The starting design was a 122-residue nanobody directed at a response regulator transcription factor from Enterobacterales, possibly a single domain of that protein. All structures here are predictions, and each effect on binding is a computed judgement of the modelled interface, not a measurement.

Target sequence: EQAVVQREQPTGGLPIYSLSRRQKEVLKLLANGGTNKQISRQLNISAGTVKVHLESIFHRLLVNNRTQAAMLYFKY

Starting nanobody: QVQLVESGGGLVQPGGSLRLSCAASGFTFRIGAIGWYRQAPGKQRELVARFTIIGDEKYADSVKGRFTISGDNAKNTVYLQMNSLKPEDTAVYYCNADVRVNILTLASLDYWGQGTQVTVSS

Residues are numbered sequentially along each chain, not by an antibody scheme. CDR1 lay along a target loop, with Phe27 against the target's Gly12 and Ile31 against its Leu14 and Pro15. In CDR2, Ile53 and Ile54 met a hydrophobic patch formed by the target's Leu19, Leu27, Leu61, Leu72, Tyr73 and Tyr76, while Asp56 paired with its Lys24 and Lys28. From CDR3, Asp98 hydrogen-bonded to the target's Tyr76 and Ser108 to its Lys75.

## Design 1: F29Y

F29Y, in CDR1, had a large positive predicted effect and became the best design so far. Phe29 had only grazed the target's Pro10, and the tyrosine kept no steady contact, so direct contacts do not explain the gain. The added hydroxyl may have acted indirectly: in CDR2, Ile53 gained packing on the target's Pro15, Ile54 on its Leu72, and the Gly55 backbone bonded to its Lys24.

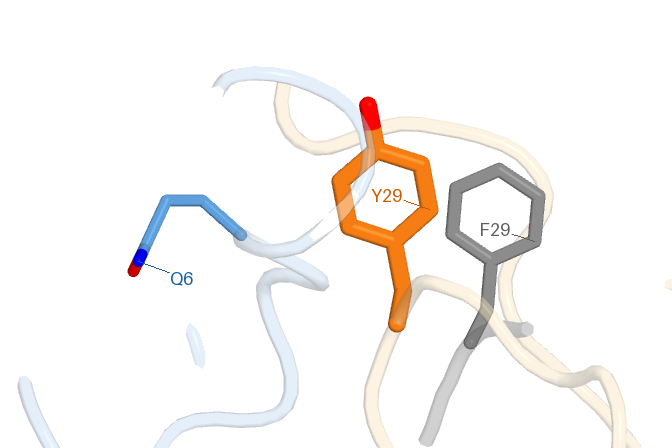
F29Y near the target's Gln6, with the old side chain in gray, the new one in orange and target residues in blue. Each close-up shows one of several predicted models, with close polar atoms joined by dashes; only those that persist from model to model count as bonds in the text.

## Design 2: L104K

L104K, in CDR3, was predicted to be neutral and was not kept. Leucine and lysine both just brushed the target's Gln68. A position so peripheral can apparently take either a hydrophobic or a charged side chain.

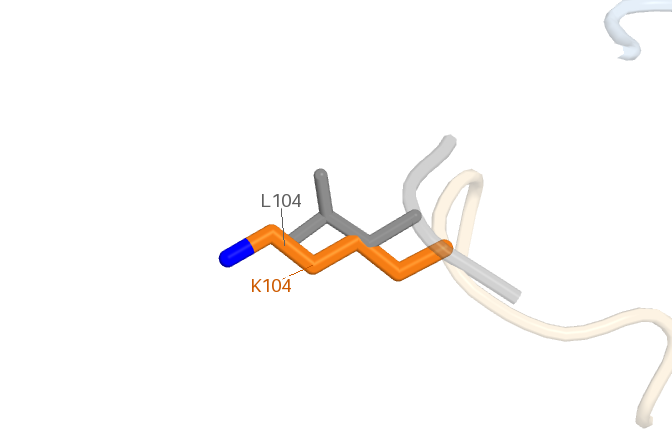
L104K, with no target residue close enough to be drawn.

## Design 3: T28Y

With T28Y, in CDR1, the prediction hardly moved, and Thr28 stayed. Neither residue held a steady contact with the target, so the larger ring seems to have found nothing to lie against.

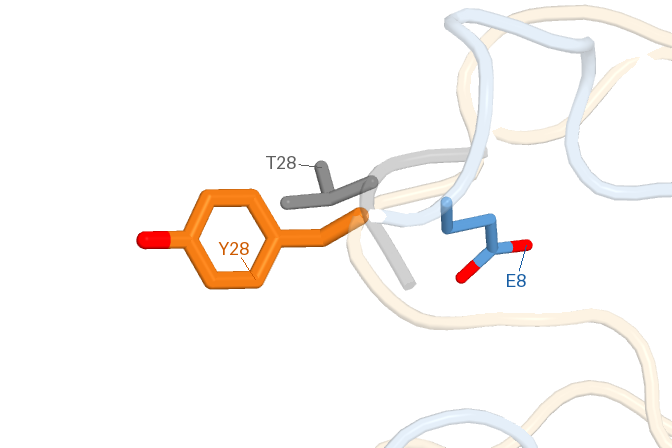
T28Y beside the target's Glu8.

## Design 4: I54V

The predicted effect of I54V, in CDR2, was positive, and it joined F29Y in the best design so far. Ile54 had packed against the target's Leu27, Leu72, Tyr73 and Tyr76. Valine kept all of these and added Leu61, suggesting that a branched hydrophobic side chain one carbon smaller sits better in this patch. Nearby, the binder's Asp56 gained a salt bridge to the target's Lys24, while Gly55 lost its backbone bond to that lysine.

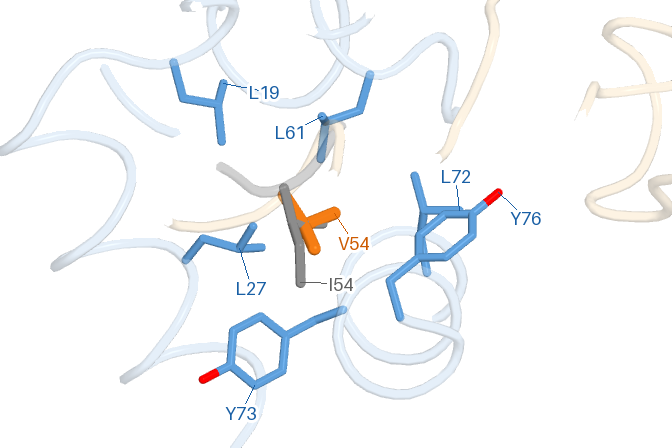
I54V among the target's Leu19, Leu27, Leu61, Leu72, Tyr73 and Tyr76.

## Design 5: G55T

G55T, the next position in CDR2, had a negative predicted effect and was dropped. Both residues made only glancing contact with the target's Lys24. Elsewhere, the binder's Asn73 moved its hydrogen bond from the backbone of the target's Leu14 to that of Ile16, and the binder's Leu106 lost a backbone bond to the target's Lys75. Glycine may permit a turn that β-branched threonine strains.

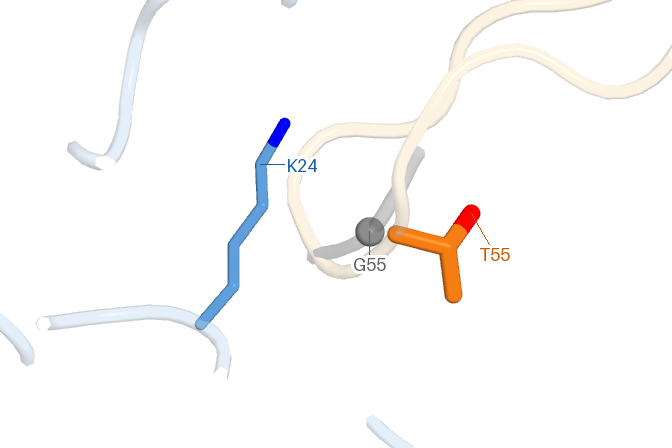
G55T next to the target's Lys24.

## Design 6: F27T

For F27T, in CDR1, the predicted effect was negligible, so Phe27 remained. Its ring had rested on the target's Gly13, which threonine did not hold. The binder's Ile31 and Ile34 also lost contacts with that loop, but CDR3 gained packing on the target's Leu62, Leu72 and Lys75, perhaps in compensation.

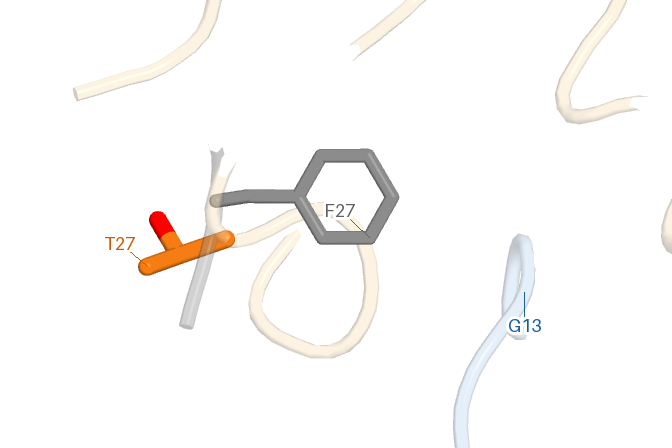
F27T by the target's Gly13.

## Design 7: G32P

G32P, in CDR1, was strongly negative in the prediction and was discarded. Gly32 had lightly touched the target's Pro15 and Tyr76. With proline the complex could not be modelled with confidence, so its contacts cannot be read. Proline restricts the backbone and removes an amide hydrogen, either of which could have disturbed the loop.

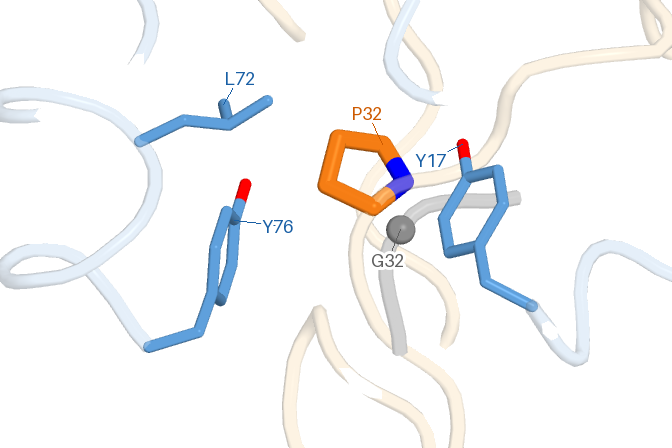
G32P with the target's Tyr17, Leu72 and Tyr76.

## Design 8: I53Y

I53Y, in CDR2, had a large negative predicted effect and was not carried forward. Ile53 had packed against the target's Pro15, Leu61, Leu72 and Tyr76, with a backbone hydrogen bond to its Ser18. Tyrosine retained only Leu72. The site probably suits a compact aliphatic side chain and cannot seat a long ring with a polar tip.

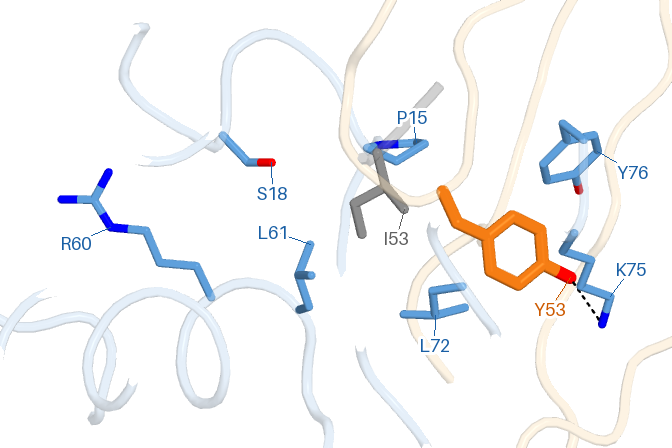
I53Y with target residues including Pro15, Ser18, Leu61, Leu72 and Tyr76.

## Design 9: G32S

G32S left the prediction essentially unchanged, and glycine stayed in CDR1. Serine packed on the target's Tyr76, which glycine had only skimmed, but the binder's Ile53 and Val54 lost their contacts with that ring. This looks like an even trade, and it suggests that proline's difficulty went beyond simply having a side chain.

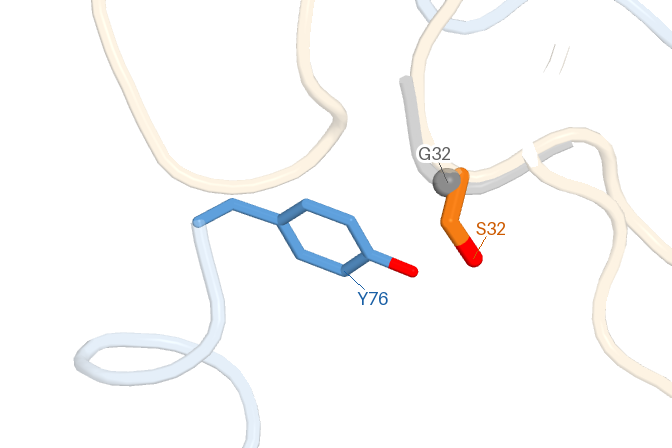
G32S against the target's Tyr76.

## Design 10: D98Y

The predicted effect of D98Y, in CDR3, was strongly negative, and Asp98 was retained. The aspartate had both hydrogen-bonded to and packed against the target's Tyr76, whereas the mutant yielded no reliable model of the complex. Losing a short, charged hydrogen-bond acceptor, adding bulk, or both could be responsible.

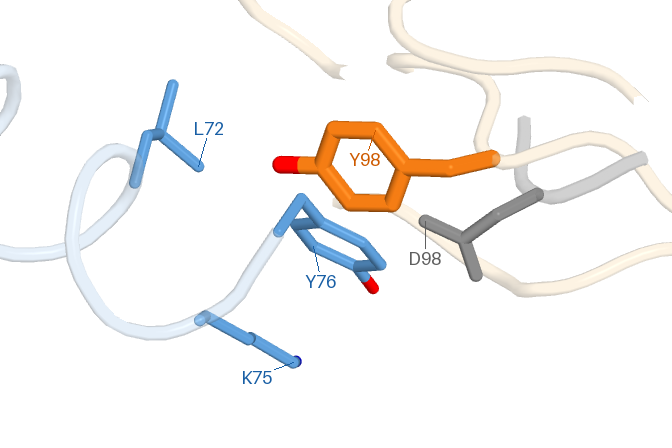
D98Y near the target's Leu72, Lys75 and Tyr76.

## Design 11: S108Y

S108Y, in CDR3, had a positive predicted effect and was added to make F29Y/I54V/S108Y the best design so far. Serine's hydrogen bond to the target's Lys75 gave way to packing against both Lys75 and Leu72. An aromatic ring can cover a leucine and the aliphatic stem of a lysine together, which may explain the gain. The binder's Arg30 also picked up hydrogen bonds to the target's Pro10 and Thr11, while Asp56 lost its salt bridge and the binder's Ile34 and Val78 came off the target's Leu14.

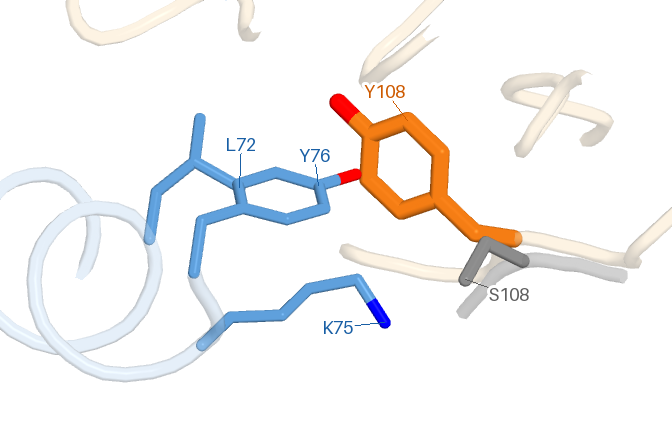
S108Y alongside the target's Leu72, Lys75 and Tyr76.

## Design 12: T28Y

Tried on this newer background, T28Y was neutral in the prediction and was left out. Thr28 now grazed the target's Thr11 and Gly12, and tyrosine grazed only Gly12. This edge of CDR1 still seemed to offer a ring little to pack on.

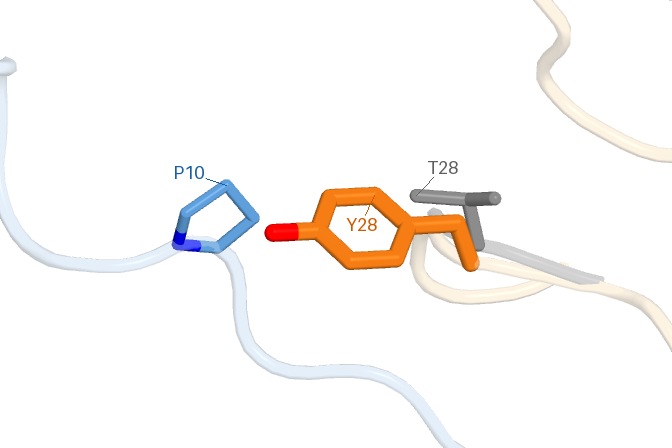
T28Y near the target's Pro10.

## Design 13: F51I

F51I, in CDR2, made no appreciable predicted difference and was not adopted. Phenylalanine had packed on the target's Ile16, and isoleucine packed on the neighbouring Pro15 instead. One hydrophobic contact with the loop appears about as useful as the other.

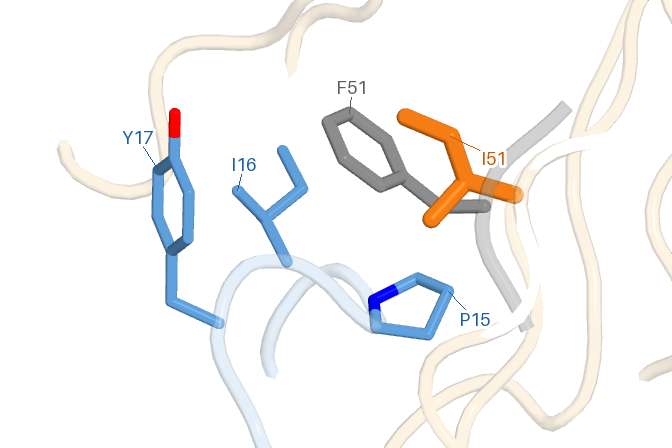
F51I with the target's Pro15, Ile16 and Tyr17.

## Design 14: F27S

The predicted effect of F27S, in CDR1, was neutral, and the best design so far stood. Serine gave up the packing on the target's Gly13, and the binder's Arg30 let go of the target's Pro10 and Thr11. Meanwhile Ile53 and Asp56 gained contacts in CDR2. Together with F27T, this suggests that the hold on this end of the target loop is dispensable.

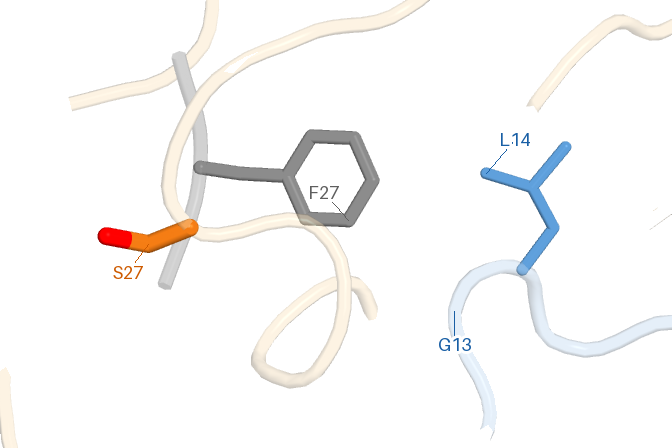
F27S by the target's Gly13 and Leu14.

## Design 15: V54P

V54P, in CDR2, produced a large negative predicted effect, so valine stayed. Proline kept the contact with the target's Leu27, packed on its Leu19 and made backbone hydrogen bonds to Ser18 and Leu19. However, it lost the target's Leu61, Leu72, Tyr73 and Tyr76. The new bonds apparently could not make up for leaving most of the hydrophobic patch.

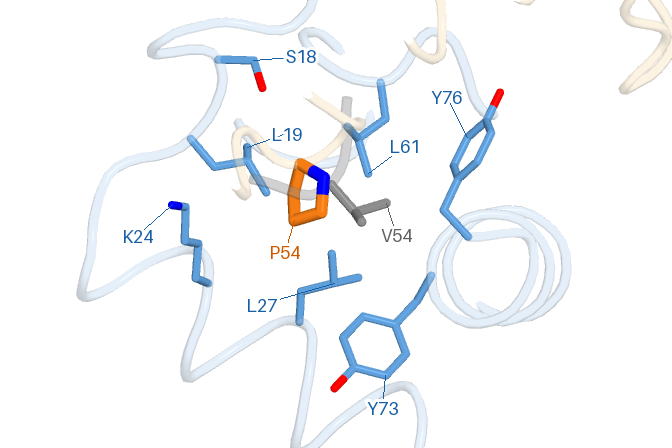
V54P with target residues including Ser18, Leu19, Leu27, Leu61, Tyr73 and Tyr76.

## Design 16: V54R

For V54R the predicted effect was negative, and it was set aside. Arginine packed on the target's Tyr73 and hydrogen-bonded to its backbone, but gave up valine's contacts with Leu27, Leu61, Leu72 and Tyr76. A long, charged side chain is probably a poor match for this leucine-rich site.

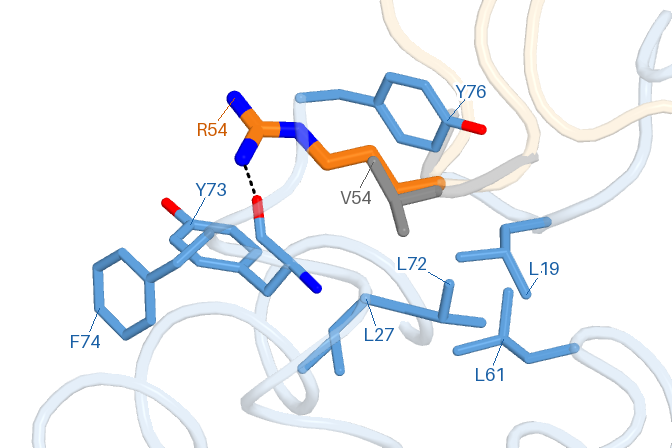
V54R with target residues including Leu27, Leu61, Leu72, Tyr73 and Tyr76.

## Design 17: A33L

A33L, in CDR1, came out strongly negative in the prediction and was rejected. Both residues packed on the target's Tyr76, so the extra bulk found no new partner and may have crowded that ring. The binder's Arg30 lost the target's Pro10 and Thr11, but that also happened without penalty in F27S, so the contacts leave the cause uncertain.

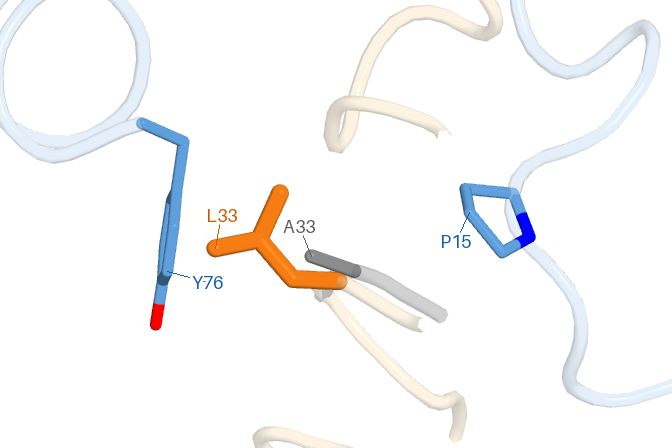
A33L near the target's Pro15 and Tyr76.

## Design 18: Y108V

Y108V, in CDR3, had a large negative predicted effect, and Tyr108 was kept. Valine still packed on the target's Lys75 but no longer reached its Leu72, and the binder's Arg30 again lost its contacts with the target's Pro10 and Thr11. Valine offers neither tyrosine's reach nor serine's hydroxyl, so hydrophobicity alone seems insufficient here.

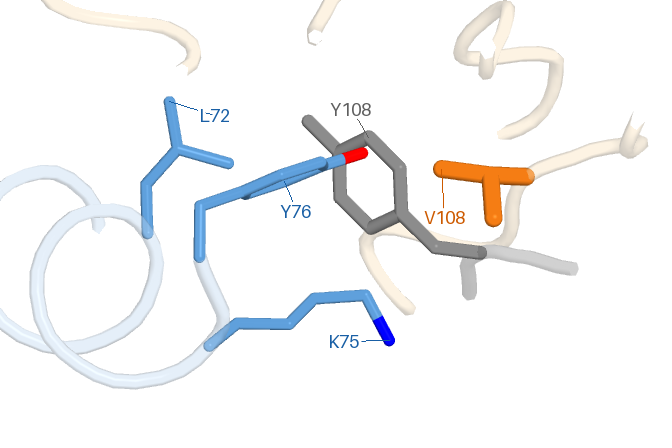
Y108V with the target's Leu72, Lys75 and Tyr76.

## Overall design

The best design overall was F29Y/I54V/S108Y. Its predicted effect relative to the start was large and positive, and its interface was modelled with confidence.

Final nanobody: QVQLVESGGGLVQPGGSLRLSCAASGFTYRIGAIGWYRQAPGKQRELVARFTIVGDEKYADSVKGRFTISGDNAKNTVYLQMNSLKPEDTAVYYCNADVRVNILTLAYLDYWGQGTQVTVSS

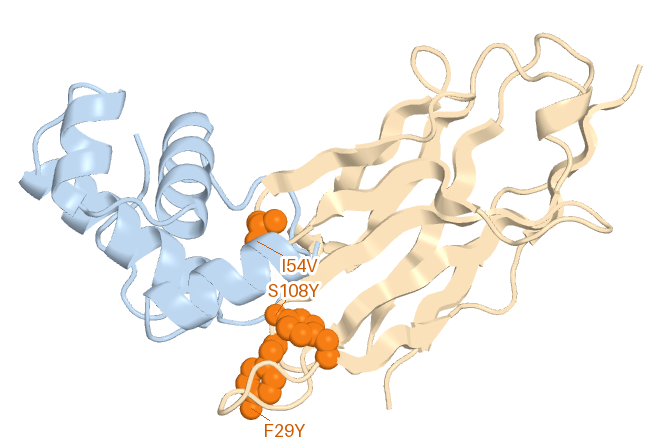
The final complex, with the target in pale blue, the binder in pale orange and the side chains that differ from the start as orange spheres.

## What this target wants

The predictions favor a binder built around the target's Leu27, Leu61, Leu72, Tyr73 and Tyr76. Compact, branched hydrophobic side chains suit this patch best, namely Ile53 and Val54 in CDR2. Around the target's Tyr76, they favor a small binder residue at 33, glycine or serine at 32, and Asp98, which in the final model bonded to that tyrosine and paired with the target's Lys75. Binder position 108 does best with a tyrosine spanning the target's Leu72 and Lys75. Tyr29 and Gly55 are also preferred, though probably for indirect reasons.

Binder positions 27, 28, 51 and 104 tolerated the substitutions tried without predicted gain. The predictions argue against extra bulk at 33, 53 and 98, proline at 32 or 54, arginine at 54, threonine at 55 and valine at 108.